Client: The target is a DUF4259 domain-containing protein from Acidobacteriota.
Target sequence: MAGWGTGSFENEDAQAWLPQLSSLSIENLRPLLSRAADNEEYLEAPEAGVAVAAAEAIAALKGEPAALTPKQISDWALETKSEPVSITALTHLAHRAVQRVRTNSELKDLWLEADGLNEWSANLRDLEKRLAD
Starting nanobody, numbered sequentially like the target: QVQLQESGGGLVQAGGSLRLSCAASGITISTNDVAWYRQTPGKQRERIAIIYKGRPIAYVDSVKGRFTISRDDAKNTMYLQMNSLIPEDTAVYYCNLRQIEPGLIEFFWGRGTQVTVSS

Predicted starting complex, target first:
């Protein structure tokens, strides 16, 4: 990928992570999202990008996928729906992680510097809306 | 076209030092952010040091006081001096250059150089 776009999967970190998703359970996503949401250290762009991609997987599992959803996400969501596990707490965690990325992260700082903050923020606000309630 | 090439990695005993170099071609380091990352198997890459455009230098806490990032603009080369090495520093080290312009974010990476710190 030559340059980044503002979409959740339009960066090298999300793209490198997506093939790994097929080997991950719901519980494997929790530490990822928890670090992004709650770690007091500066949230760097690679980790932020993966956290957003993981949150998109949760949104898809909840029945609220992105308009253009990678096959890895849709496949994982279908396979994972058969698990008898409430996702309410994880959905709230994903929402907090995305909000943290949007408001306080290196990814935000980079898009501000690249004069793309508004478009990028709108993408994340849409994801937050899909993760609400 | 853009190439970043790390050198200087290897095996070193705990307490020792290494100096990593990263030569850039096809892009100028003095007008861009430059950084060093490291990665251990099964973990995400961690940025450990960065020189921002306009020269603020930042380090993660785990390497502060032990590692020093620098650059030589005339040679288009960045460096990482690693002192007081510990086994937890064992990783593949990557140099990184960031091109940021209106509507464009692009990260460039070297191929990585292995650093192994024996106890």
């Amino acid at each position: 990928m030559a340059g980044w776009g503002t979409g959740s999967f339009e960066n090298e970190d999300a793209q490198a992570w997506l093939p790994q998703l097929s080997s991950l359970s719901i519980e494997n996503l929790r530490p990822l999202l928890s670090r992004a949401a709650d770690n007091e250290e500066y949230l760097e762009a690679p980790e932020a990008g993966v956290a957003v991609a993981a949150a998109e997987a949760i949104a898809a599992l909840k029945g609220e996928p992105a308009a253009l959803t990678p096959k890895q996400i849709s496949d994982w969501a279908l396979e994972t729906k058969s698990e008898p596990v409430s996702i309410t707490a994880l959905t709230h965690l994903a929402h907090r992680a995305v909000q943290r990325v949007r408001t306080n992260s290196e990814l935000k700082d980079l898009w501000l510097e690249a004069d793309g903050l508004n478009e990028w923020s709108a993408n994340l606000r849409d994801l937050e809306k899909r993760l609400a309630d | 076209q853009v190439q970043l090439q790390e050198s200087g990695g290897g095996l070193v005993q705990a307490g020792g030092s290494l100096r990593l170099s990263c030569a850039a071609s096809g892009i100028t380091i003095s007008t861009n952010d430059v950084a060093w990352y490291r990665q251990t198997p099964g973990k995400q890459r961690e940025r450990i040091a960065i020189i921002y455009k306009g020269r603020p230098i930042a380090y993660v806490d785990s390497v502060k006081g032990r590692f020093t990032i620098s650059r030589d603009d005339a040679k288009n080369t960045m460096y990482l001096q690693m002192n007081s090495l510990i086994p937890e520093d064992t990783a593949v080290y990557y140099c990184n250059l960031r091109q940021i312009e209106p509507g464009l974010i692009e990260f460039f990476w070297g191929r990585g150089t292995q650093v192994t710190v024996s106890s």

Consultant: The structures and the outcomes are computed, not measured: each effect on binding is inferred from how a structure prediction model scored the interface.

Client: The first design combines I100H + P102K + I105T + F107D, all in CDR3. Ile100 packs against the target's Leu110, Glu113 and Ala114, and Pro102 sits at the edge near Ala114 and Asp115. Ile105 shares a backbone-backbone hydrogen bond with Trp4 and packs against Trp4, Leu110, Trp111 and Ala114. Phe107 covers Trp4 and Leu110. What happens?

Consultant: It strongly underperforms in silico, so the start remains the running best. The model finds no reliable placement, leaving no new contacts to read. Polar and charged side chains probably suit this largely nonpolar patch poorly, but the four swaps can't be told apart.

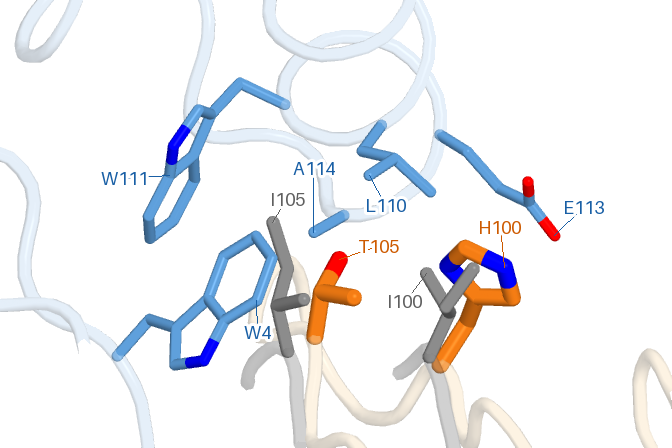
I100H and I105T, with the variant laid onto the earlier design's pose: old side chains gray, new ones orange, and the target's Trp4, Leu110, Trp111, Glu113 and Ala114 blue. Throughout, dashed lines are the polar contacts of just the one model drawn; a bond that most other predictions lack is treated as absent in the text.

Client: Next is G103I, alone. Gly103, in CDR3, has no side chain, and its backbone hydrogen-bonds with the backbone of the target's Ala114.

Consultant: The modelled interface deteriorates sharply, and the start stays in front. Again no trustworthy pose emerges. Perhaps the added bulk is hard to accommodate here, though without a pose the contacts can't confirm it.

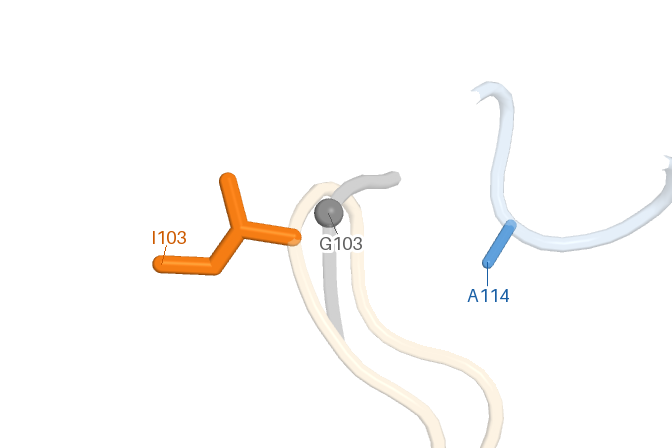
G103I, with the variant laid onto the earlier design's pose, beside the target's Ala114.

Client: What about E106S? The binder's Glu106, also in CDR3, packs against the target's Ala2 and Gly3.

Consultant: This is a poorer predicted binder, and the swap is dropped. Ser106 only grazes Ala2 and Gly3. Nearby, Leu104 now reaches Gly3 and Phe108 reaches Met1, but Ile105 loses its packing on Trp4 and Ala114. That knock-on loss may matter as much as the smaller side chain.

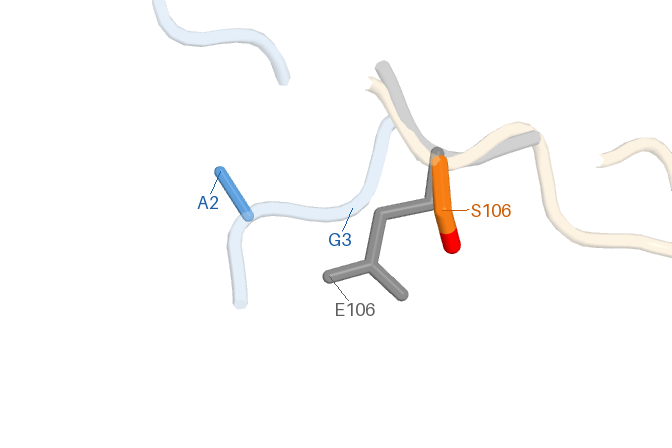
E106S beside the target's Ala2 and Gly3.

Client: Now CDR2, with A58R. Ala58 makes no steady contact with the target. Does a long, positively charged side chain change anything?

Consultant: Predicted affinity increases by a large margin, and A58R enters the running best. Arg58 forms salt bridges with the target's Glu41 and Glu44, hydrogen-bonds to the backbone of Tyr42 and packs against Glu44. The pose shifts: the binder's Gln44 gains contacts with Ala16 and Gln20, and Arg47 gains Pro46, while Ile105 leaves Ala114 and Trp109 loses its hydrogen bond to Glu12. The likely reason is opposite charges meeting.

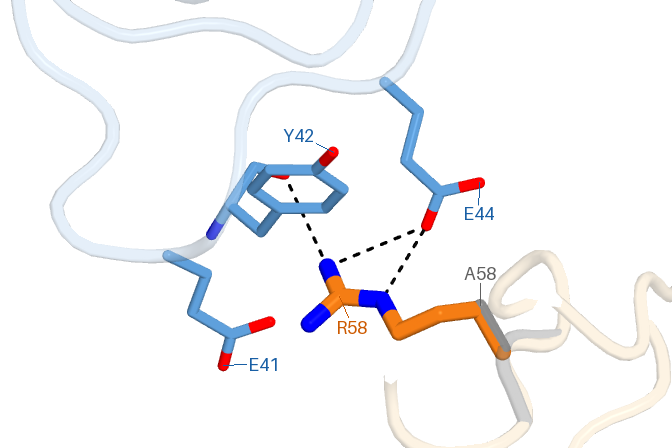
A58R, with the old binder laid onto the new pose, beside the target's Glu41, Tyr42 and Glu44.

Client: Then R58S asks whether a small polar residue can do the job at that position, in place of those salt bridges and the hydrogen bond to Tyr42's backbone.

Consultant: The swap is predicted to destabilize the complex badly, so Arg58 stays. Ser58 has only a marginal contact with Glu44. Trp109 regains its hydrogen bond to Glu12 and Arg47 packs against Glu44, but Arg98 no longer packs against Leu110, and the binder's Asp33 lies near the target's Glu106, like charge facing like. Losing the positive charge is the plainest explanation.

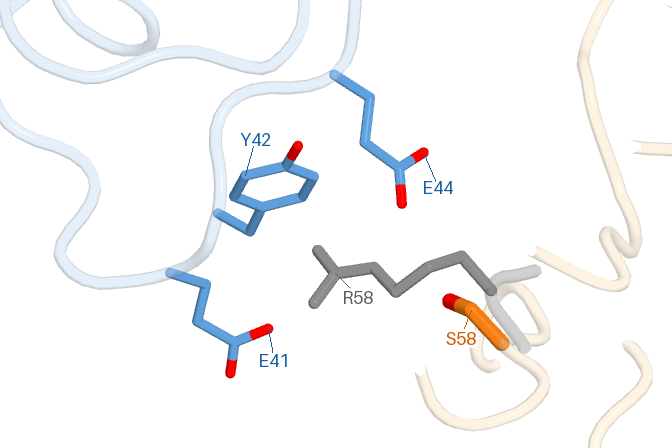
R58S beside the target's Glu41, Tyr42 and Glu44.

Client: I50H is also in CDR2. Ile50 has only slight contact with the target's Glu44 and Glu106, so is there much to lose?

Consultant: Apparently so: this is a far poorer predicted binder, and Ile50 is kept. His50 has no steady contact. Around it, the binder's Gln44 loses Ala16, Arg47 loses Pro46, and Tyr52 loses a hydrogen bond to Glu106. A polar residue may unsettle its neighbours here, but the contacts don't fully explain so large a drop.

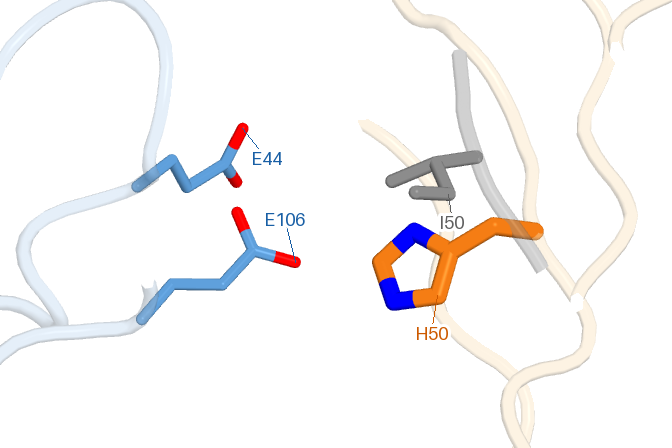
I50H beside the target's Glu44 and Glu106.

Client: Back in CDR3, F107T replaces an aromatic ring with a small polar side chain. Phe107 packs against the target's Trp4, and its backbone hydrogen-bonds with that of Ala2.

Consultant: It outperforms in silico, and F107T joins A58R in the running best. Thr107 still packs against Trp4 and adds a hydrogen bond to Glu12, although the backbone bond with Ala2 is lost. The binder's Gln44 trades its hydrogen bond to Gln20 for one to the backbone of Asp13, and packs against Trp17. The binder's Glu106 reaches Ala2 again. A polar side chain that can pair with Glu12 probably helps.

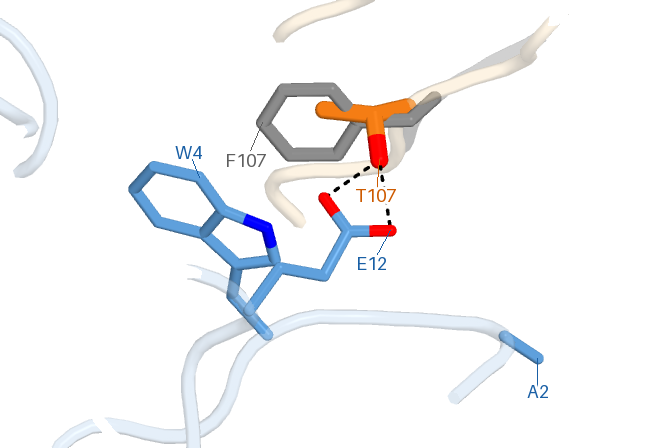
F107T beside the target's Ala2, Trp4 and Glu12.

Client: The next design is R58P + R98L + I100E + T107P. Arg58 pairs with Glu41 and Glu44 and packs against Tyr42. Arg98 forms a salt bridge with the target's Glu106 and packs against Leu110. Ile100 lies on Leu110, Glu113 and Ala114, and Thr107 holds Trp4 and Glu12.

Consultant: Predicted affinity decreases steeply, and none of the four is kept. No dependable pose results. Together the swaps remove two positive charges and add a negative one facing an acidic surface, a plausible cause, though no single swap can be blamed.

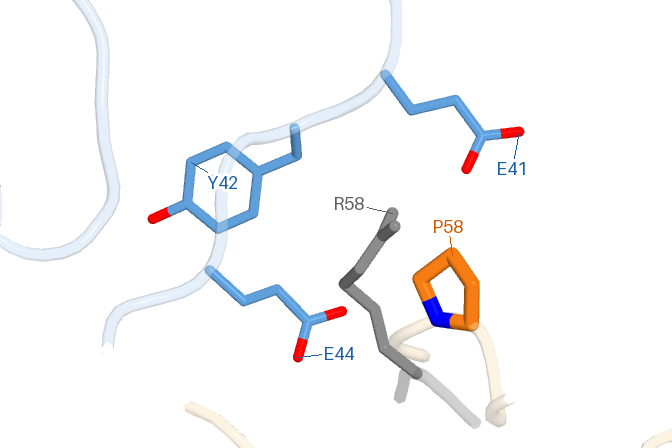
R58P, with the variant laid onto the earlier design's pose, beside the target's Glu41, Tyr42 and Glu44.

Client: Does E101I matter? Glu101, in CDR3, is only marginally in contact with the target's Ala114.

Consultant: Hardly: the modelled interface holds level, and the running best is unchanged. Ile101 has the same marginal contact, while the binder's Gln44 loses its hydrogen bond to Asp13's backbone. The position seems too peripheral for its charge to count.

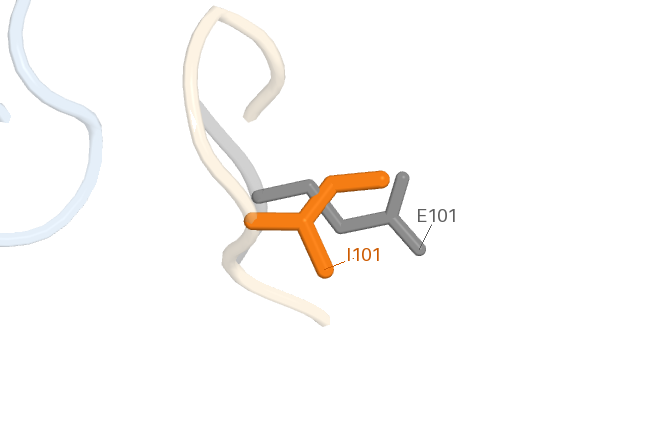
E101I, with no target residue close enough to be drawn.

Client: Another combination: Y52P + G54D + I57P in CDR2, plus E106F in CDR3. Tyr52 contacts the target's Glu106 and hydrogen-bonds to it, Gly54 and Ile57 have no steady contact, and the binder's Glu106 packs against Ala2 and Gly3.

Consultant: The combination is predicted to stabilize the complex, and all four swaps are carried forward. Phe106 packs against Met1 and Gly3, while the three CDR2 replacements touch nothing steadily. Arg58 gains a salt bridge with the target's Glu106, and Thr107 regains the backbone bond with Ala2. Against that, Arg55 loses its contacts with Tyr42 and Asp109, and Asp61 comes near Glu41, another like charge. Arg58's new partner may contribute, but the gain can't be assigned to one swap.

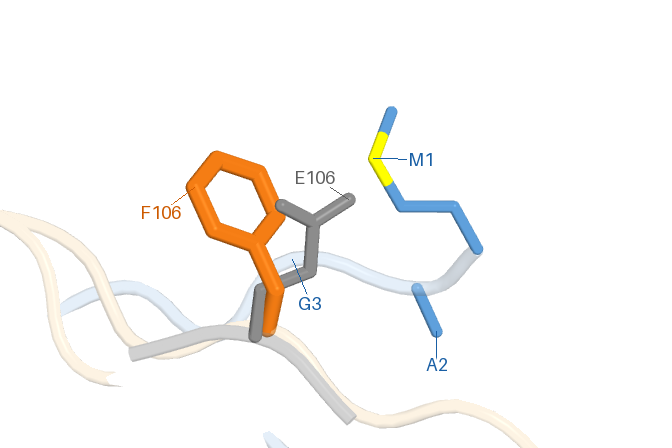
E106F beside the target's Met1, Ala2 and Gly3.

Client: I100Y puts a larger aromatic residue where Ile100 packs against the target's Leu110, Glu113 and Ala114. Is that an upgrade?

Consultant: No, it is a much poorer predicted binder, and Ile100 stays. Tyr100 touches the same three residues, and the only listed loss is the binder's Gln44 packing on Trp17. The contacts don't explain the size of the drop; the extra bulk may be costly.

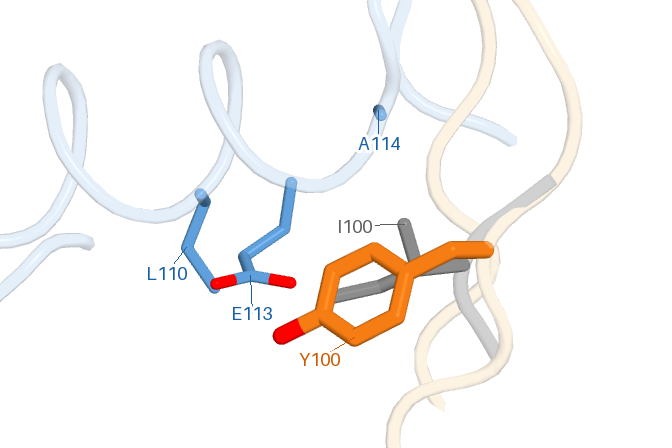
I100Y beside the target's Leu110, Glu113 and Ala114.

Client: L104M is a milder change. Leu104, in CDR3, only skims the target's Trp4, Trp111 and Ala114.

Consultant: Predicted affinity is essentially unchanged, so the running best stands. Met104 skims the same residues, and the binder's Gln44 picks up a hydrogen bond to Gln20. One nonpolar side chain appears to stand in for another at this edge.

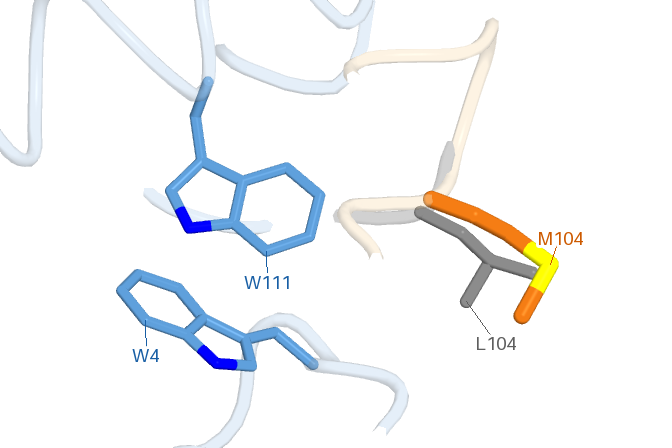
L104M beside the target's Trp4 and Trp111.

Client: Now G103Y + I105F + F106I + T107I. Gly103 bonds with Ala114 through its backbone. Ile105 does so with Trp4 and packs against Trp4, Leu110 and Trp111. Phe106 covers Met1 and Gly3. Thr107 bonds with Ala2 through its backbone, packs against Trp4 and Glu12, and hydrogen-bonds to Glu12.

Consultant: The design falls far behind in silico, and all four are dropped. Yet contacts are plentiful: Tyr103 keeps the Ala114 bond and adds Asp115, Gly116 and Glu119. Phe105 now pairs with Gly3's backbone and spreads over Met1, Ala2, Gly3, Leu107, Leu110 and Trp111. Ile106 sits on Ala2, and Ile107 contacts Met1 and Leu110, giving up Glu12. The bulkier residues may push the loop out of its earlier pairing, so more contact need not mean a better prediction.

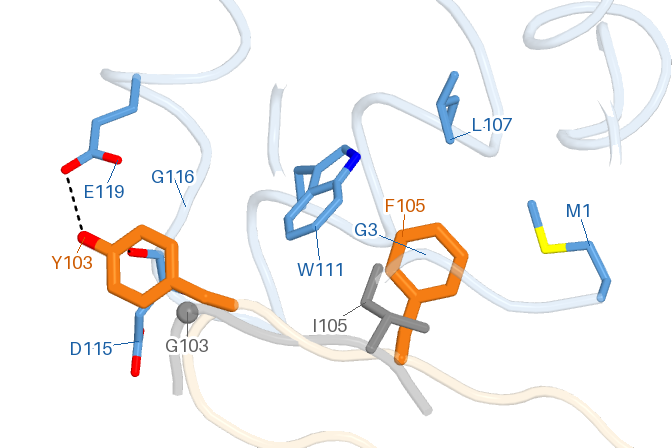
G103Y and I105F beside the target's Met1, Gly3, Leu107, Trp111, Asp115, Gly116 and Glu119.

Client: R58S returns, this time on the newer running best, where Arg58 packs against Tyr42 and forms salt bridges with the target's Glu44 and Glu106.

Consultant: The modelled interface deteriorates again, clearly though less drastically than before, and Arg58 remains. Ser58 hydrogen-bonds to Glu44, and Asp61 is no longer close to Glu41. One hydrogen bond probably doesn't replace two salt bridges.

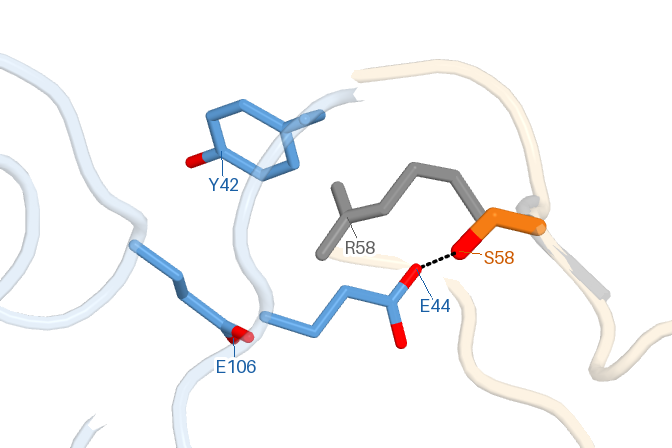
R58S beside the target's Tyr42, Glu44 and Glu106.

Client: Perhaps length is what counts. R58Q keeps a longer polar side chain in place of Arg58, but gives up the charge that pairs with Glu44 and Glu106.

Consultant: It also underperforms in silico, by a clear margin, and is not adopted. Gln58 makes only faint contact with Glu44. Like Ser58, it is neutral, which points to the positive charge as the useful feature.

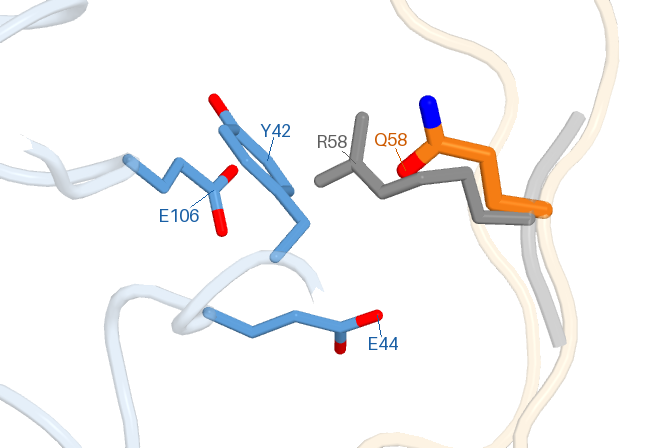
R58Q beside the target's Tyr42, Glu44 and Glu106.

Client: F106T tests the aromatic ring that packs against the target's Met1 and Gly3.

Consultant: The prediction barely moves, and Phe106 stays in the running best. Thr106 still packs against Met1 but loses Gly3. The ring therefore seems dispensable, perhaps because this edge asks little of the side chain.

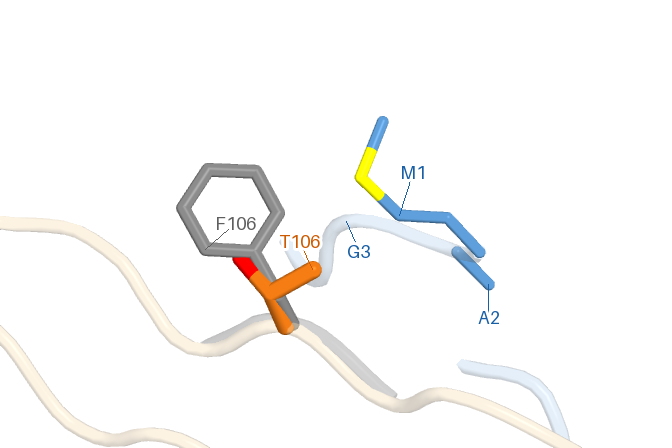
F106T beside the target's Met1, Ala2 and Gly3.

Client: And R58E + R98K + I105V + T107M? Arg58 pairs with Glu44 and Glu106, and Arg98 pairs with Glu106 and packs against Leu110. Ile105 and Thr107 hold their contacts around Trp4, with Thr107 also bonded to Glu12.

Consultant: This combination is predicted to destabilize the complex severely, so nothing is carried forward. Glu58 has no steady contact, whereas Lys98 and Val105 keep their predecessors' contacts. Met107 keeps the Ala2 backbone bond and Trp4, adds Ala45 and loses Glu12. The pose shifts, and Arg47 loses its salt bridge with Glu44. A negative charge at 58 facing acidic residues is a likely contributor, but the swaps aren't separated.

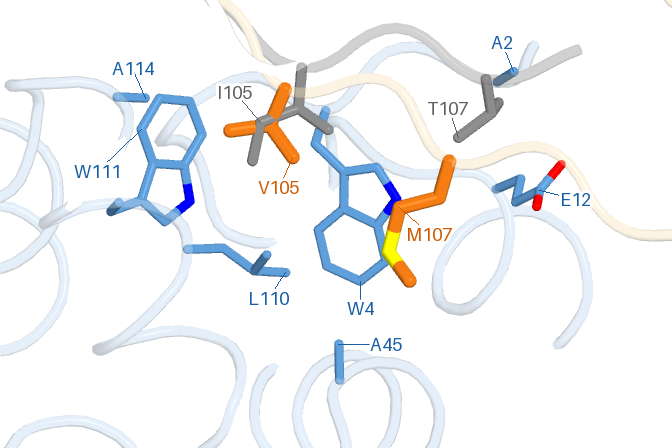
I105V and T107M beside the target's Ala2, Trp4, Glu12, Ala45, Leu110, Trp111 and Ala114.

Client: Which design ends up on top?

Consultant: The one carrying Y52P + G54D + I57P + A58R + E106F + F107T, a far better predicted binder than the start.
Final design: QVQLQESGGGLVQAGGSLRLSCAASGITISTNDVAWYRQTPGKQRERIAIIPKDRPPRYVDSVKGRFTISRDDAKNTMYLQMNSLIPEDTAVYYCNLRQIEPGLIFTFWGRGTQVTVSS

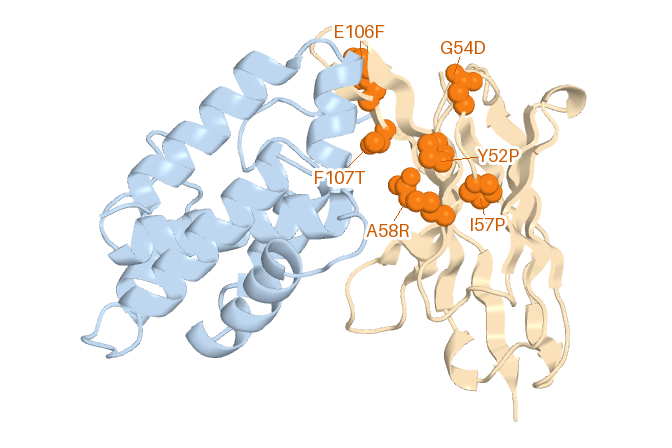
The whole final complex, with the target pale blue, the binder pale orange, and the side chains that differ from the start shown as orange spheres.

Client: So what does this target want from a binder?

Consultant: The predictions favor a positive charge at binder position 58, facing the target's Glu41, Glu44 and Glu106. Arg serves there; Ser and Gln each do worse alone, and designs with Pro or Glu there also fall. Arg47 and Arg98 meet the same acidic area, though neither is tested alone.

In CDR3, the predictions favor a compact nonpolar Ile at 100, against Leu110 and Ala114; Tyr alone costs a lot. Ile105 fills the neighbouring patch of Trp4, Leu110 and Trp111, but its replacements appear only in combinations. Gly103 is best left without a side chain: Ile alone is very costly. Thr107 suits the spot between Trp4 and Glu12 better than Phe.

Ile50 deserves keeping, even though its contacts don't show why. Positions 101 and 104 look tolerant, and 106 accepts Phe or Thr about equally, although Ser in place of the original Glu does worse. What to avoid is negative charge facing the acidic patch, polar groups on the nonpolar one, and bulk added for the sake of contact.